# Substitutions in a minibinder against an endonuclease

The binder covered a mixed surface on an endonuclease from the Bacteroidota/Chlorobiota group: a polar loop running into a strand, an aromatic patch on a helix, and a stretch rich in basic side chains.

Target sequence: MNKYYVYILTNKNKTVLYTGVTNDLTRRLIEHIENIEQGKRTFAAKYKCKHLVYYEEYAWVQDAISREKEIKGWVRMKKLQLIKTFNPNMDFLEDGFLFR

Starting minibinder, 94 residues: DEDEDDEGVVGVGDNATPAELAREQLVDVRAAYKAGDDAALLIAFKLFSVFIAEVMEDEEDEEELAAVRRFLKKKRKSIKKYRKKYLKLLKEQQ

On the target, the loop and strand spanned N13 to T19, the aromatic patch comprised F43 and Y47, and the basic stretch included K72 and R76. All structures and effects on binding were computational predictions, not measurements. Substitutions were always in the binder, and each mutant was compared with its parent, the best design up to that point.

## Mutant 1: D14->N, L47->V, V50->L

Loop residue D14 lay against target Y18 and F43 and formed a salt bridge with K72. In helix 3, L47 only grazed the target, while V50 contacted target N13 and T15.

Predicted binding improved greatly, and this mutant became the parent. N14 exchanged the salt bridge and F43 contact for a hydrogen bond to the target T19 backbone. V47 settled against target T15, and L50 kept N13. The amide, a donor that aspartate lacks, may have suited the strand, although no substitution was isolated.

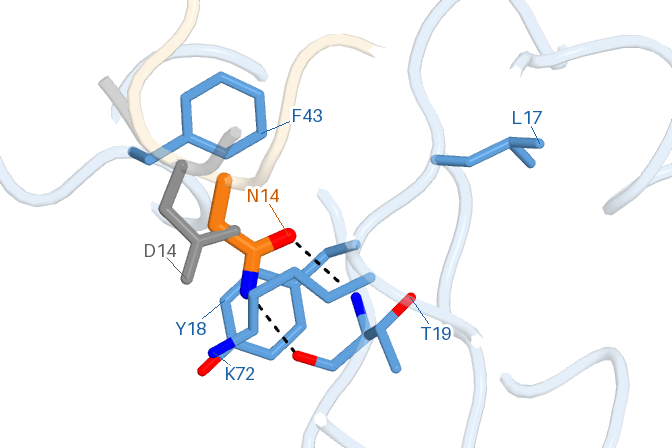
D14->N beside target Y18, T19, F43 and K72, with the old side chain gray, the new one orange and target residues blue. Only one of the repeated predictions is pictured each time, with dashes for its possible hydrogen bonds; only those that persist from model to model count as bonds in the text.

## Mutant 2: E24->R, L50->F

E24, in helix 2, touched target V75 and R76 and hydrogen-bonded to the R76 backbone. L50 rested on target N13.

The calculation strongly disfavored the pair. R24 retained only V75, while F50 stayed on N13. The binder shifted and gained contacts elsewhere, but its D28 lost a salt bridge to target R76. Arginine was probably unwelcome beside that positive charge.

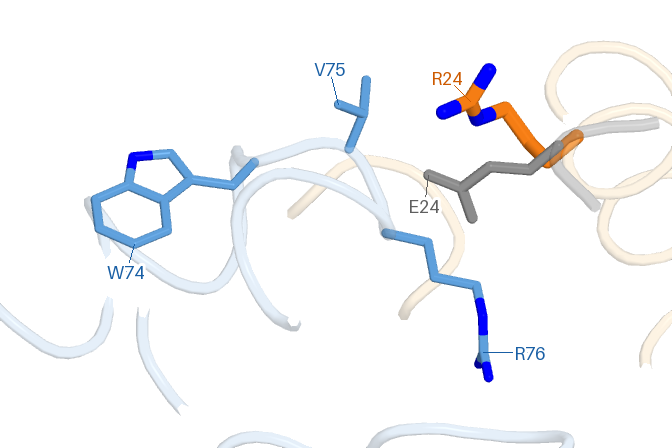
E24->R with target W74, V75 and R76.

## Mutant 3: V10->T, Q25->H

Loop residue V10 brushed target G73 and V75, and Q25 in helix 2 hydrogen-bonded to the target T15 backbone.

This mutant ranked higher and was carried forward. H25 kept the bond and added packing against target T15 and R76, while T10 remained peripheral. The ring was the likelier contributor, since it linked two parts of the site.

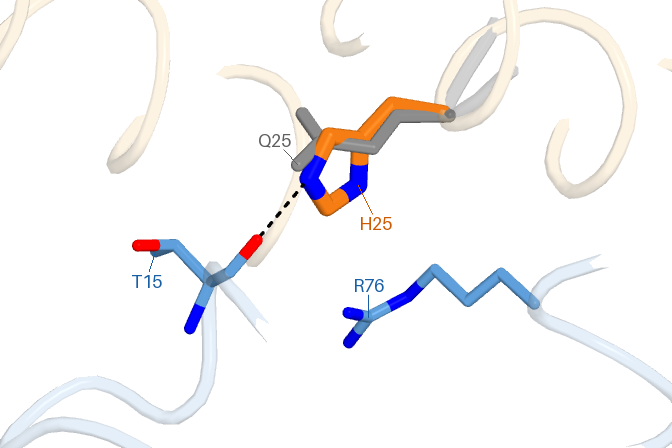
Q25->H with target T15 and R76.

## Mutant 4: G11->F, N14->D

Loop residue G11 skimmed target G73 to V75. N14 contacted target Y18 and K72 and bonded to the T19 backbone.

Predicted binding was reduced. F11 packed against target K72 and G73, and D14 paired with K72 but lacked the T19 bond. The new contacts apparently did not compensate.

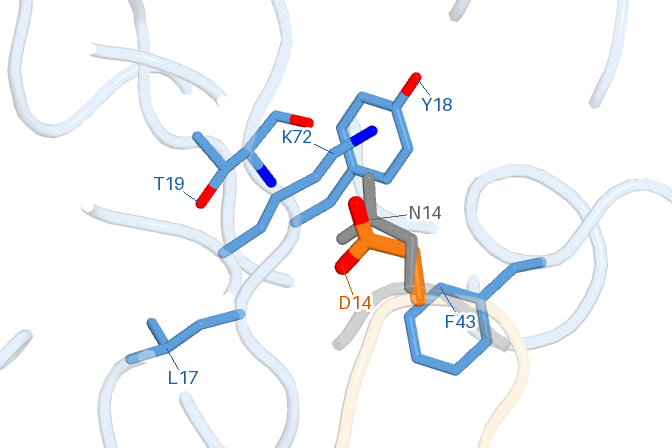
N14->D near target Y18, T19, F43 and K72.

## Mutant 5: G13->I, N15->I, D28->M

G13 and N15, both in the loop, made only glancing contacts, including target F43. D28 in helix 2 paired with target R76 and touched M77.

The modelled interface deteriorated sharply. M28 lay against target R76, M77 and L80, the isoleucines added little, and binder L21 lost target F43. The missing salt bridge or a constrained loop could have been responsible.

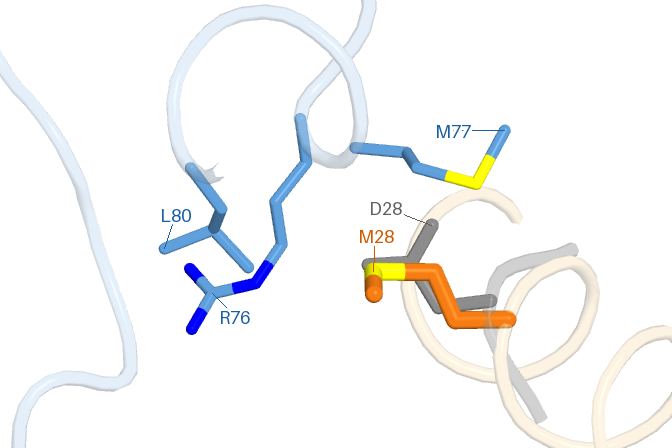
D28->M with target R76, M77 and L80.

## Mutant 6: V9->G, T10->G, N14->T

Loop residues V9 and T10 grazed target V75, while N14 engaged target Y18, T19 and K72.

The mutant ranked lower. The pose moved, neither glycine held a contact, and T14 merely brushed target F43. Threonine was probably too short to replace the amide.

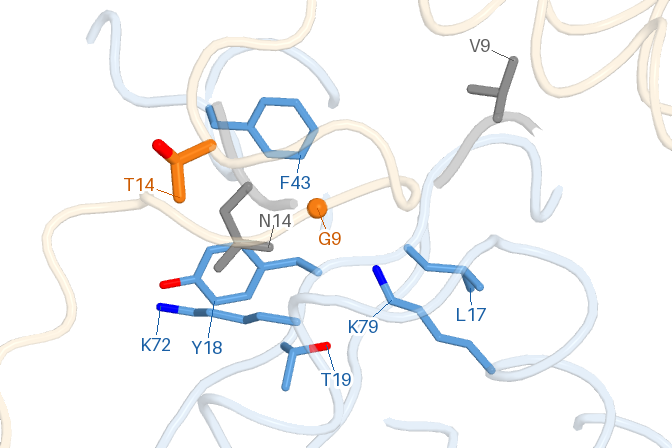
N14->T and V9->G with target Y18, T19, F43, K72 and K79.

## Mutant 7: L21->M, V47->N, L50->K

L21 in helix 2 sat on target F43 and Y47. Binder V47 and L50 covered target T15 and N13, respectively.

These substitutions were predicted to destabilize the complex substantially. In a shifted pose, M21 kept both aromatics and added target V16, but N47 and K50 scarcely reached the target. Even this polar target loop seemed to prefer nonpolar packing here.

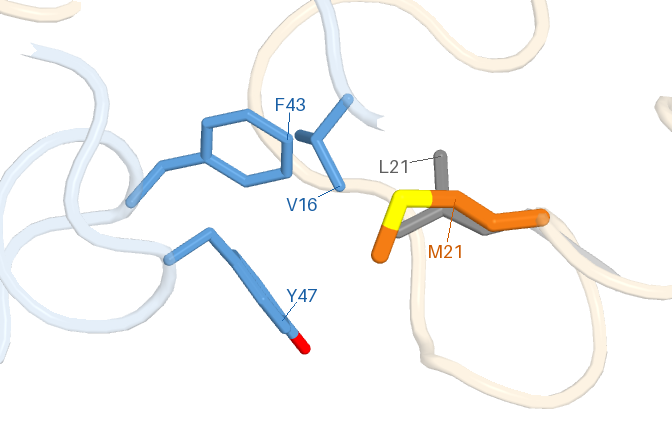
L21->M with target V16, F43 and Y47.

## Mutant 8: V47->M, F51->I

V47 touched target T15, and F51, also in helix 3, spanned target T15, V16 and Y47.

Predicted binding fell steeply. M47 made only faint contacts and I51 kept just T15. Packing gained elsewhere apparently could not replace the ring's reach and valine's compact fit.

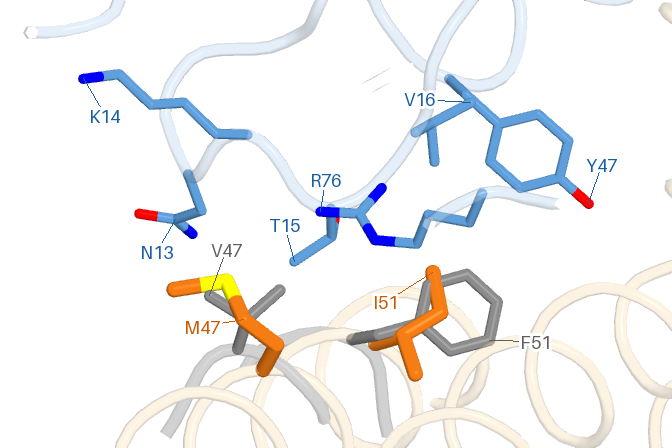
F51->I and V47->M with target N13 to V16, Y47 and R76.

## Mutant 9: G13->W, D28->M, A31->L

G13 skimmed target F43, K72 and K79. In helix 2, D28 paired with target R76, and A31 brushed M77.

The combination ranked far lower. M28 and L31 both met target M77, while W13 found little contact. As in mutant 5, losing the salt bridge and losing the glycine were inseparable explanations.

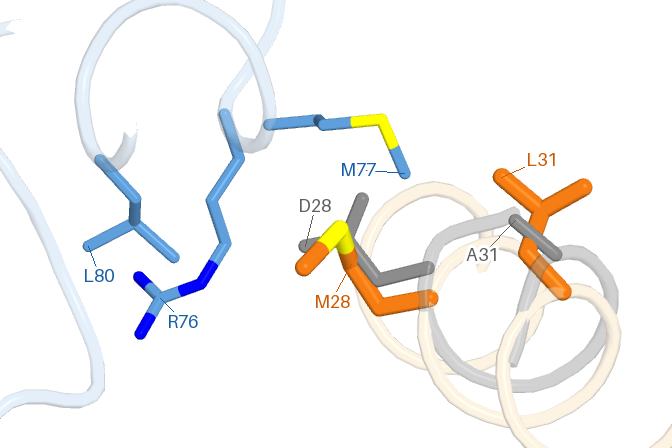
D28->M and A31->L with target R76, M77 and L80.

## Mutant 10: G13->V, P18->Y, E24->I

G13 was peripheral, P18 in helix 2 grazed target K46 and Y47, and E24 bonded to the target R76 backbone.

This set was heavily disfavored by the calculation. The new tyrosine packed against K46 and Y47, but V13 stayed marginal and I24 had no lasting contact. The binder shifted, gaining salt bridges elsewhere while its D28 left target R76 and M77. E24 may have helped hold helix 2 in place.

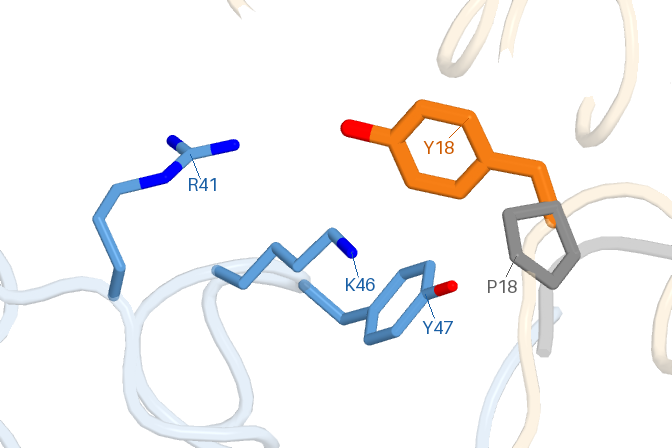
P18->Y with target R41, K46 and Y47.

## Mutant 11: G11->D, P18->L, E60->T

G11 lightly touched target G73 to V75, as P18 did K46 and Y47. Loop residue E60 had no stable partner.

The modelled interface deteriorated markedly. D11 bonded to target Y18 and K72 but approached the negative target E68. L18 met target Y47, and T60 stayed free. Charge repulsion may have contributed, as may a pose shift in which binder D28 lost target M77.

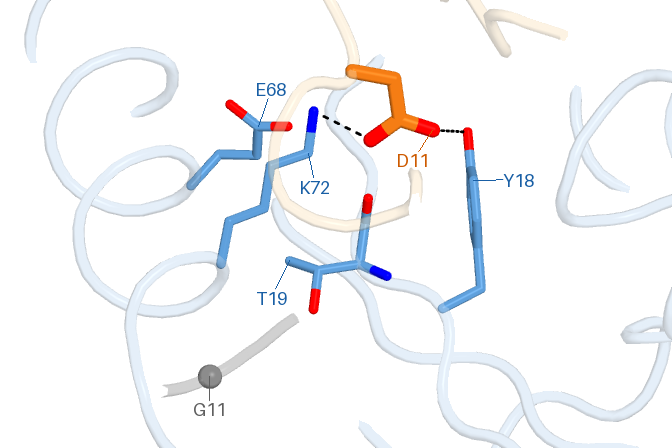
G11->D with target Y18, T19, E68 and K72, the old binder overlaid on the new pose.

## Mutant 12: G11->V, N14->I

G11 sat at the interface edge, while N14 held target Y18, T19 and K72.

A large reduction in binding was predicted. Both new side chains made only slight contact, and the pose changed. A new backbone bond from binder V12 to target K72 seemingly failed to offset the lost T19 bond and packing.

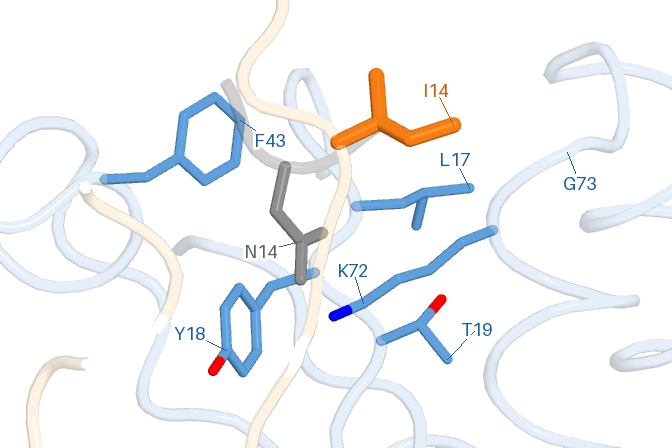
N14->I near target Y18, T19, F43 and K72.

## Mutant 13: A16->G, H25->Q

Loop residue A16 brushed target F43 and Y47. H25 lay against target T15 and R76.

The calculation disfavored this mutant. G16 remained marginal, and Q25 kept the T15 backbone bond without the packing, again suggesting a role for the ring.

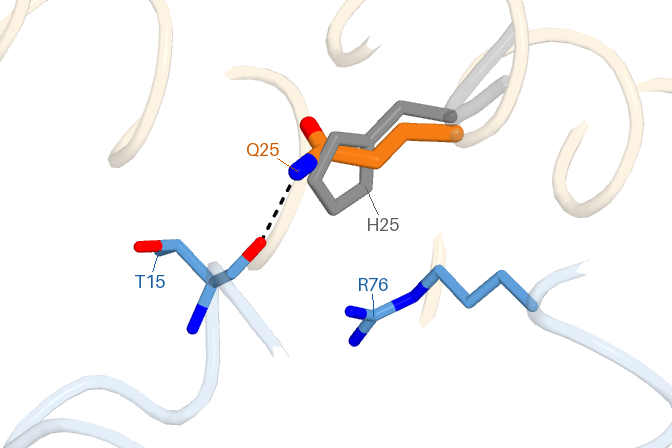
H25->Q with target T15 and R76.

## Mutant 14: N14->D, L50->V

N14 bonded to the target T19 backbone, and L50 contacted target N13.

Restoring both starting residues reduced predicted binding. V50 added target T15, while D14 traded the backbone bond for a K72 salt bridge. That trade, shared with mutant 4, was the likely cost.

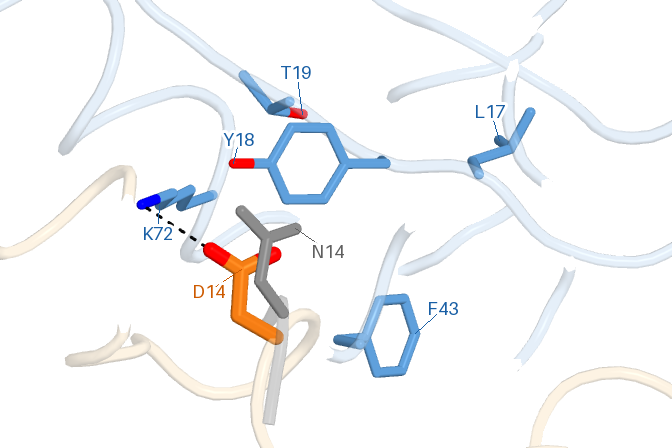
N14->D with target Y18, T19, F43 and K72.

## Mutant 15: H25->Q, L50->S

H25 bridged target T15 and R76, and L50 covered target N13.

The pair ranked below the parent. Q25 retained only its hydrogen bond, S50 hardly reached target T15, and binder E54 stopped packing there. Thinner coverage of the target loop plausibly explained the result.

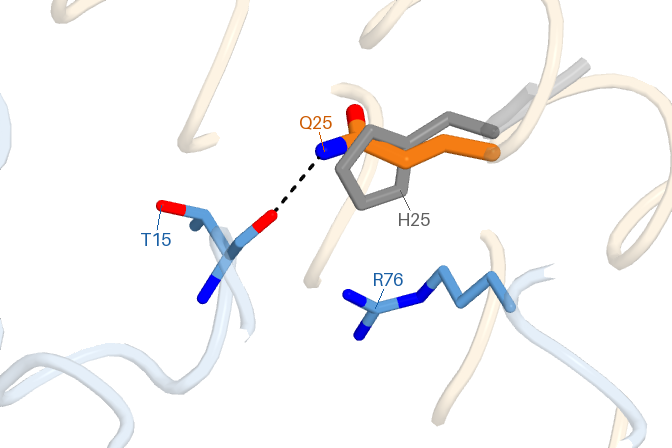
H25->Q beside target T15 and R76.

## Mutant 16: N14->H, L50->F, E59->T

N14 engaged target Y18, T19 and K72, L50 touched target N13, and loop residue E59 paired with target K46.

The changes were predicted to destabilize the complex. H14 kept the T19 bond with broader packing, and F50 kept N13. T59 lost K46, but binder E64 took over that salt bridge. The contacts offered no clear explanation.

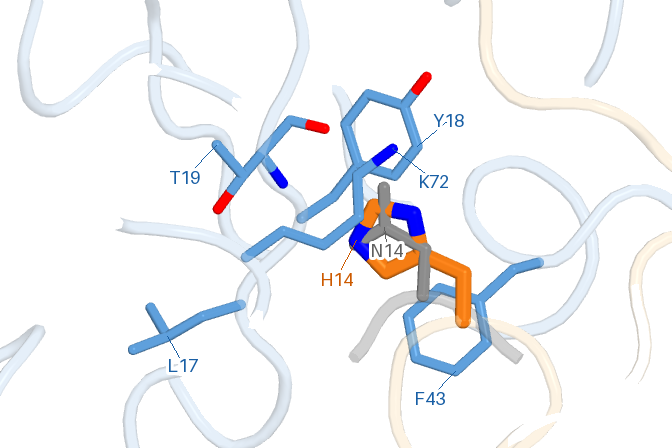
N14->H with target Y18, T19, F43 and K72.

## The highest-ranked design

Mutant 3 ranked highest, far above the start, and carried V10->T, D14->N, Q25->H, L47->V and V50->L. Its interface was predicted with confidence.

Final sequence: DEDEDDEGVTGVGNNATPAELAREHLVDVRAAYKAGDDAALLIAFKVFSLFIAEVMEDEEDEEELAAVRRFLKKKRKSIKKYRKKYLKLLKEQQ

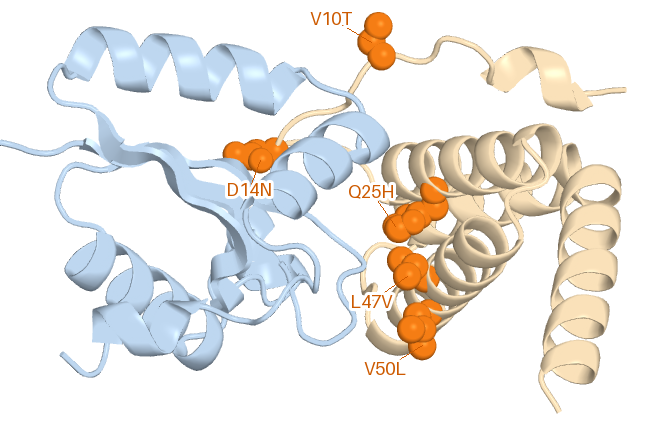
The final complex, with the target pale blue, the binder pale orange and side chains differing from the start as orange spheres.

## What the predictions favored

Because substitutions always came in groups, individual preferences were inferred. The predictions favored side chains that hydrogen-bonded to the target backbone while packing nearby: binder N14 to target T19, E24 to R76, and H25 to T15. They also favored nonpolar cover, with binder L21 on the aromatic patch, compact V47 and aliphatic L50 on the target loop, and aromatic F51 reaching both. Acidic residues completed the interface: binder D28 paired with target R76, E59 paired with K46, and E54 hydrogen-bonded to N13 and T15.

Disfavored combinations removed the acids at binder positions 24 or 28, gave up the T19 bond, put polar residues at 47 or 50, or enlarged the loop glycines at 11 and 13. Extra contacts at the rim did not rescue predicted binding in any of them.